# Side-chain substitutions in a minibinder against a bacterial DUF2383 domain-containing protein

Target sequence: MNVQTKTDLRPETISKLQDLGRINLDSSKGFDDAAEHVKNPHLADLFRELATERRSQLNELNTFIDVNGEDTVVQGSYAAKFHRMWMKFRDSVSSDNAHTILSEAEYGEDQIKEAYEDALKETAGSPMNDVLQKQYAQVKSAHDRVRDLRDTTASK

Starting binder sequence: DLAEFRETLRQTRETVAAVRTPEDRKRAKIRLRILFLQFLRVSIRMLRKEARANGDDMDEFEALAERLRAEYTVRFEAVLTATLGPN

Structure prediction before any mutation:
Amino acid sequence: MNVQTKTDLRPETISKLQDLGRINLDSSKGFDDAAEHVKNPHLADLFRELATERRSQLNELNTFIDVNGEDTVVQGSYAAKFHRMWMKFRDSVSSDNAHTILSEAEYGEDQIKEAYEDALKETAGSPMNDVLQKQYAQVKSAHDRVRDLRDTTASK
Amino acid sequence: DLAEFRETLRQTRETVAAVRTPEDRKRAKIRLRILFLQFLRVSIRMLRKEARANGDDMDEFEALAERLRAEYTVRFEAVLTATLGPN
């Protein structure tokens, strides 16, 4: 029975790190895009902060992928790129407001939160678990903050 | 092409901005459906060029493109109804 270390991870653990890396990259680009479209400067600053956090999480995951001799994540998904183009088209039909932008952000953050939850289940006992739990806490905090902001804009 | 994508967005905004009467809404819906098809075509073409340049699996890309067309057609019709009302 082979014991994993952070520099000798199982292939399935590496695959999960790569999946999370793609989702972090997509989330970072989504927050950058959202920051450009909101009118409230405090909300734009929050989105830029969250974009930076997602890129930091990606960079950390890539460090472990790289030391294991595997392909780091440098591109997001085409689905996420398409969705960002769709958001621009949708805004052209009906100008997006803060609630709409926050609702899309919350949906994306819910997806990444669930991805971390699934990864933690599938990598139970892995030496990467402490890193993933730390990143999950950051993702859950961001998700809850975005949700709460969305809910305050719904009554206005 | 990025220029074509931006022109599609501009024409879409212009079409919506021109609506004044209920009869205008019917005409705008037809035009917006045409512009949405153009959006799909241009957006997927831009991504296809990127996928090809990256050496990605083009069968997987085309399968994804088909799913995106189907999903976002449903989303577009919902936006159209919410913006300009039902048929």

The site was a mostly helical stretch of the target, rich in hydrophobic side chains: Y78, F82, M85, W86, F89 and V93. The 87-residue binder met it with three helices. Helix 1 lay toward the target's F89 and V93, helix 2 ran along the aromatic residues, and helix 3 flanked W86.

All structures and outcomes here are computed predictions, and none has been checked in the lab. Each candidate was built on, and compared with, the best design up to that point, which I call the template. Substitutions always refer to the binder.

## F36Q

Carrying F36Q, the modelled complex appeared less stable than the template's. In helix 2, F36 had rested against the target's W86 and F89, whereas glutamine reached only F89. Binder F76 also lost touch with W86. A polar amide was probably a poor replacement for a ring among these aromatics.

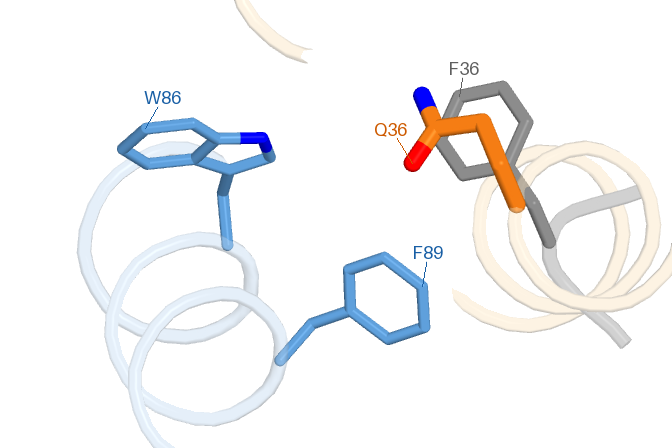
F36Q beside target W86 and F89, with the old side chain in gray, the new one in orange and target residues in blue. These views use one predicted model apiece and draw its polar contacts as dashes; a bond that most other predictions lack is treated as absent in the text.

## F39L/S43F

Honestly, the F39L/S43F mutant looked like a wash in the prediction. F39, in helix 2, had spanned target F82, M85, W86 and F89, and leucine kept only F89. One turn along, F43 retained the serine's contacts with F82 and M85 and added target K81. The new ring may have compensated for the lost one, but neither substitution was tried alone.

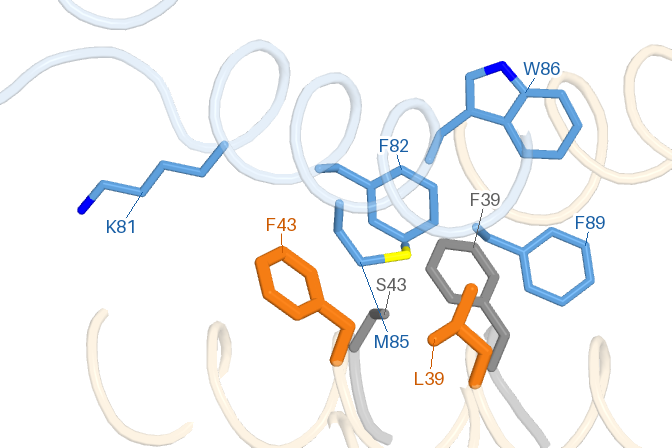
F39L/S43F with target K81, F82, M85, W86 and F89.

## F76L

Taken alone, the F76L variant was predicted to bind about as tightly as the template. This helix 3 position kept its contact with target W86 and gave up F89. A smaller hydrophobic side chain apparently sufficed here.

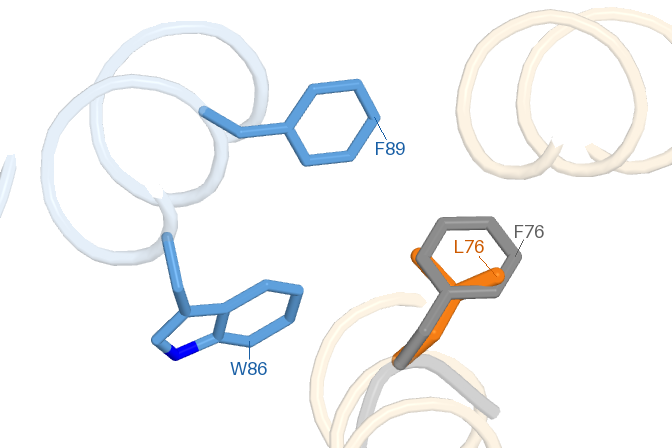
F76L with target W86 and F89.

## L32Y/F76L

The L32Y/F76L variant's predicted affinity decreased. L32, in helix 2, had made no steady target contact. Tyrosine there reached target V93, while L76 now only grazed W86 and F89. Since F76L alone had been neutral, suspicion fell on the tyrosine, at least in this pairing. Its bulk may have disturbed the nearby packing.

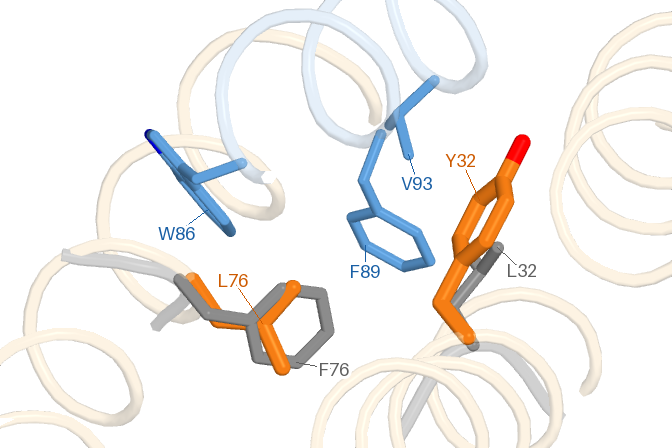
L32Y/F76L with target W86, F89 and V93.

## R13K/S43A

With R13K/S43A, the computed complex appeared less stable than the template's. R13, in helix 1, had hydrogen-bonded to target S92, which lysine hardly reached. Alanine at 43 kept target F82 but lost M85. Helix 1 contacts shifted too, with binder F5 and L9 both leaving target K88. Either substitution, or both, could have been responsible.

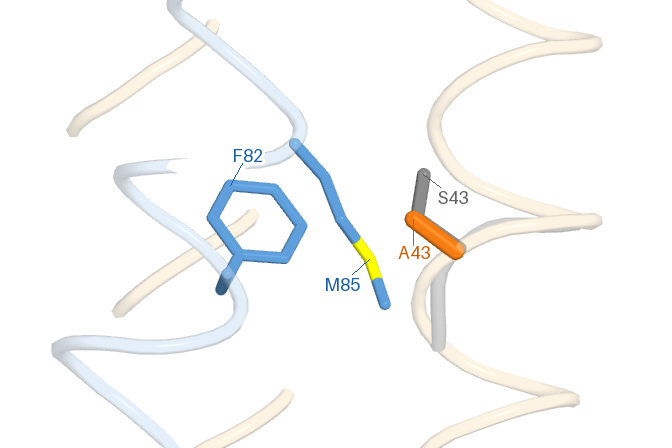
S43A with target F82 and M85.

## Q11E

The Q11E mutant looked no better or worse in the model. Neither side chain at this helix 1 position made steady contact with the target, which probably explains why the added negative charge mattered so little.

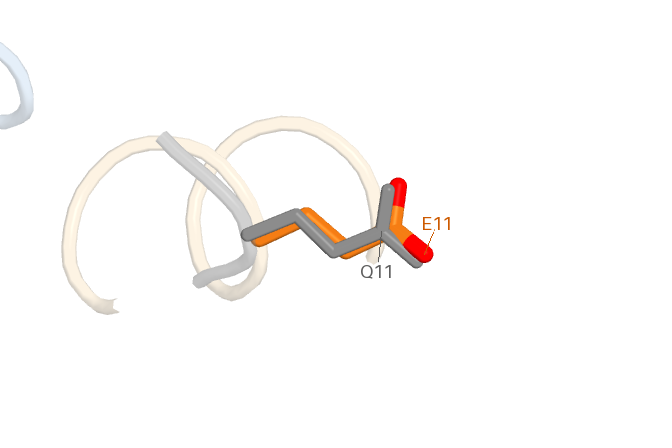
Q11E, with no target residue near enough to draw.

## T83A

On its own, T83A was expected to leave binding about as tight as the template's. The binder's T83, in helix 3, had leaned on target V93, and alanine only brushed V93 and S94. That contact at the edge of the site seemed dispensable.

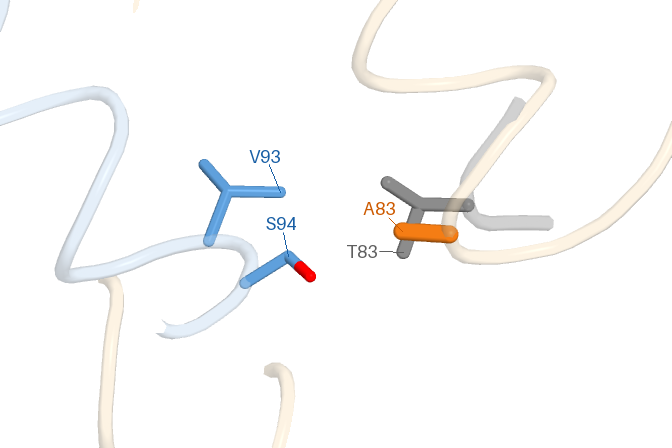
T83A with target V93 and S94.

## F5Y/L68V

The F5Y/L68V variant's predicted affinity was maintained. In helix 1, Y5 stayed against target M85 and hydrogen-bonded to its backbone, but lost K88. In helix 3, valine still met target F82 as leucine had, although binder I44 no longer did. The new hydrogen bond came with no net gain, perhaps because lost packing offset it.

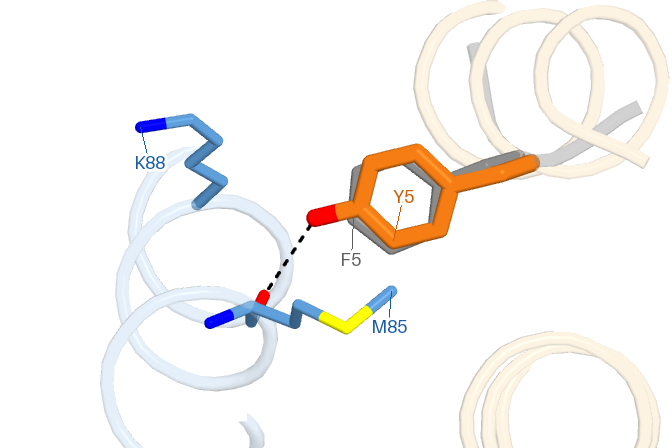
F5Y with target M85 and K88.

## R75Y

Carrying R75Y, the complex was predicted to be less stable than the template's. Both arginine and tyrosine at this helix 3 position lay against target W86, so the contacts did not explain the drop. Arginine's positive charge may have mattered, since it can interact favorably with a tryptophan ring.

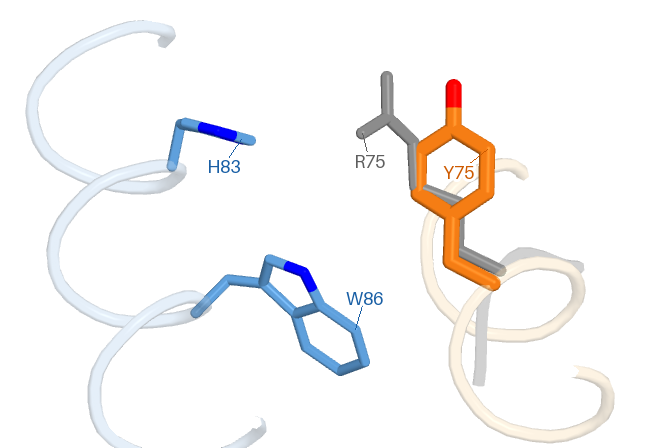
R75Y with target H83 and W86.

## V16F/S43W

The V16F/S43W mutant came out roughly level with the template in the prediction. F16, in helix 1, still touched target V93, and W43 still touched F82 and M85. Elsewhere, binder L47 traded target M85 for Y78, binder I44 left F82, and binder R13 lost its hydrogen bond to S92. The extra bulk seemed to rearrange the interface without improving it.

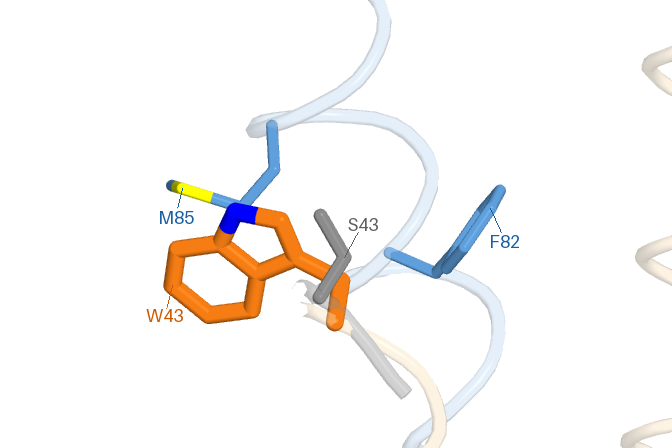
S43W with target F82 and M85.

## T12M

By itself, the T12M variant was modelled as binding about as tightly as the template. Methionine kept this helix 1 position's contacts with target F89 and V93 and dropped S92. A longer, greasier side chain apparently had little more to gain there.

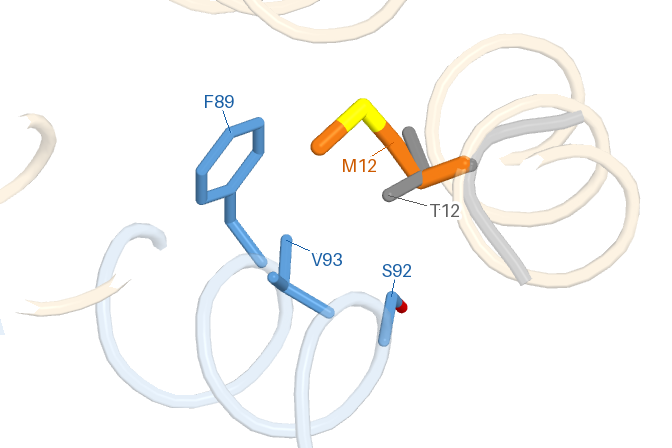
T12M with target F89, S92 and V93.

## L9V/V74P

The L9V/V74P variant's predicted affinity increased, and it became the template. L9, in helix 1, had sat against target K88 and F89, whereas valine only skimmed those residues and S92. Position 74, in helix 3, had no steady target contact before or after. Binder M46 picked up target M85, and binder R13 lost its bond to S92.

These contacts offered no clear reason for the gain. Proline tends to bend or break helices and might have adjusted helix 3, but its effect was not isolated.

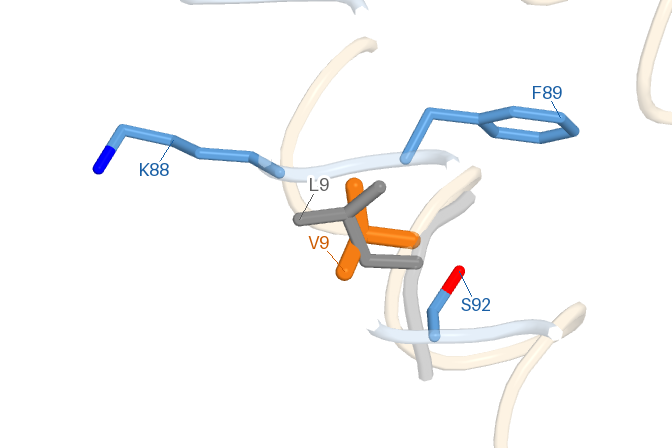
L9V with target K88, F89 and S92.

## V9L/N54D

With V9L/N54D, the modelled complex appeared more stable than the template's, so this candidate was carried forward, P74 included. The restored leucine regained target K88 and F89, and binder R13 bonded to S92 again. In helix 2, D54 hydrogen-bonded to target Y78 just as asparagine had. A carboxylate can be a stronger acceptor for a tyrosine hydroxyl, but the recovered helix 1 contacts could equally account for the gain.

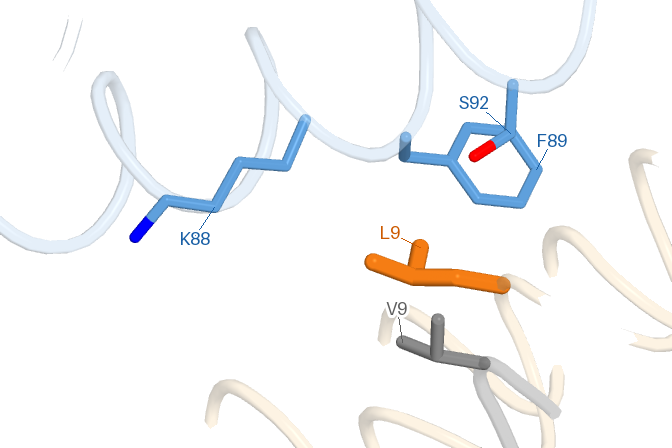
V9L with target K88, F89 and S92.

## L9F/D56A

Honestly, the L9F/D56A mutant looked like a step backward in the prediction. F9 met the same target residues as leucine, K88 and F89, while binder R13 lost its bond to S92. In the loop after helix 2, A56 still touched target Y78 but could not hydrogen-bond to it as aspartate had. Losing that bond was a plausible cause, though the larger ring at 9 could not be excluded.

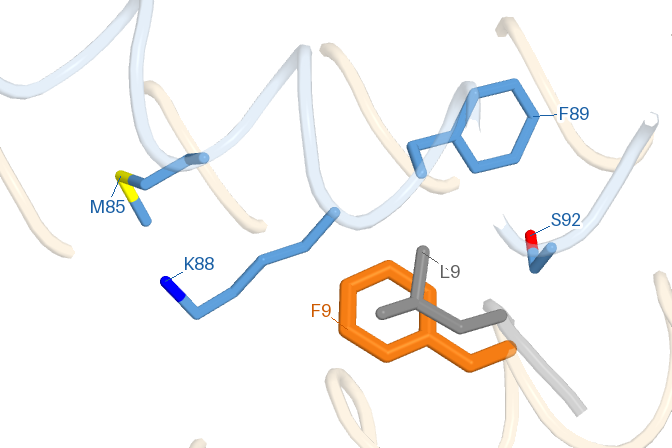
L9F with target M85, K88, F89 and S92.

## T12Q/L35I

The T12Q/L35I variant was expected to bind about as tightly as the template. Q12 added hydrogen bonds to target S92 and the backbone of F89. In helix 2, I35 settled against F89, which leucine had only grazed. However, binder R13 lost its bond to S92, and binder V79 and T83 left target V93. The gains and losses may have cancelled.

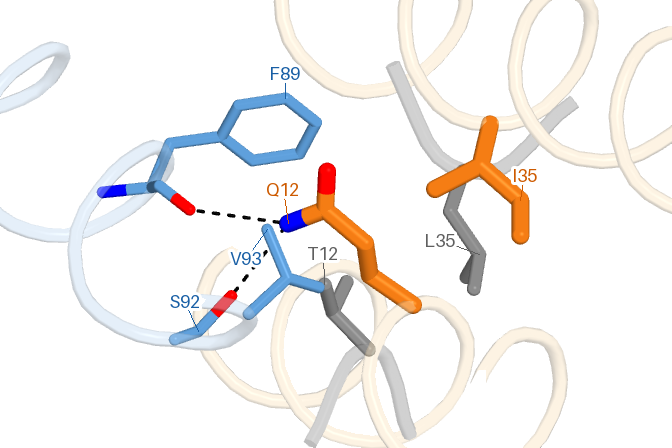
T12Q/L35I with target F89, S92 and V93.

## M46H/L47K

The M46H/L47K variant's predicted affinity fell sharply. No reliable bound arrangement emerged, so its new contacts could not be read. In the template's helix 2, M46 had touched target M85, and L47 had nestled against K81, F82 and M85. Putting polar residues on that hydrophobic patch, including a positive charge beside target K81, was probably costly, although the blame could not be divided.

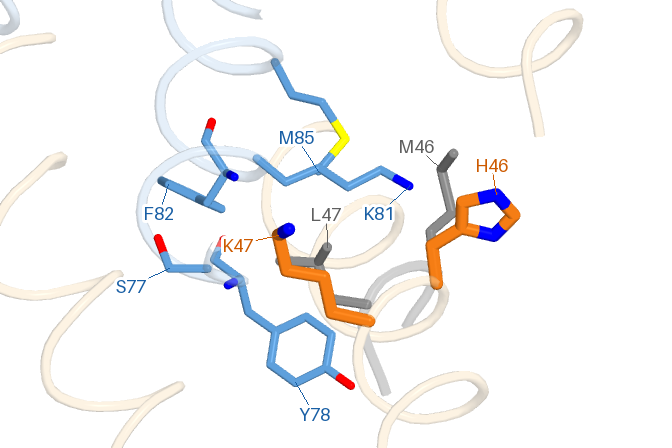
M46H/L47K laid onto the earlier design's pose, with target S77, Y78, K81, F82 and M85.

## V19A

Carrying V19A, the computed complex appeared more stable than the template's, and the substitution was kept. Neither valine nor alanine in this loop after helix 1 steadily contacted the target, so the effect was probably indirect. Binder F5 moved from target M85 to F89, binder L9 moved from K88 and F89 to S92, and binder R13 hydrogen-bonded to the S92 backbone. The smaller residue may have let helix 1 settle differently.

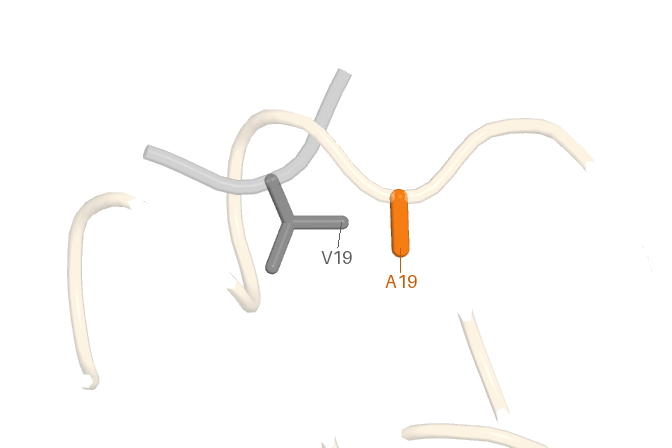
V19A, with no target residue near enough to draw.

## The resulting design

The best design overall carried V19A/N54D/V74P, with position 9 back to leucine. It was predicted to bind far better than the starting design, and its interface was modelled with confidence.

Final binder sequence: DLAEFRETLRQTRETVAAARTPEDRKRAKIRLRILFLQFLRVSIRMLRKEARADGDDMDEFEALAERLRAEYTPRFEAVLTATLGPN

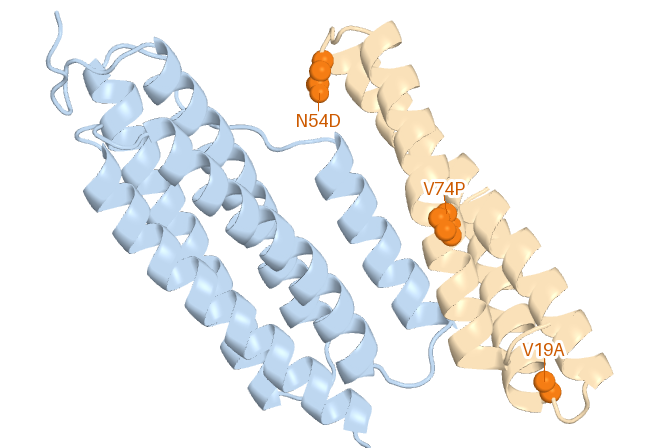
The whole final complex, with the target in pale blue, the binder in pale orange and side chains that differ from the start as orange spheres.

## What this target wants from a binder

The predictions favor a hydrophobic face on binder helix 2, with F36, F39, L40 and L47 covering target F82, M85, W86 and F89. Helix 3 supported it with L68, Y72, F76 and V79. An aromatic was preferred to glutamine at 36, whereas leucine could serve at 76. Position 43 accepted large aromatics in paired substitutions, without a net gain.

Around that core, the models favor polar partners. In the final complex, binder D54 and D56 hydrogen-bonded to target Y78, binder E50 formed a salt bridge with target K81, and binder Y72 bonded to target H83. Binder R75 lay against target W86 and Y107 and paired with E104, despite the like charge of target R90 nearby.

The predictions argue against glutamine at 36, polar replacements at 46 and 47 together, and tyrosine at 75. L32Y/F76L, R13K/S43A and L9F/D56A also fared worse. Extra bulk or new hydrogen bonds did not guarantee a gain, and V19A suggested that positions outside the interface deserve attention too.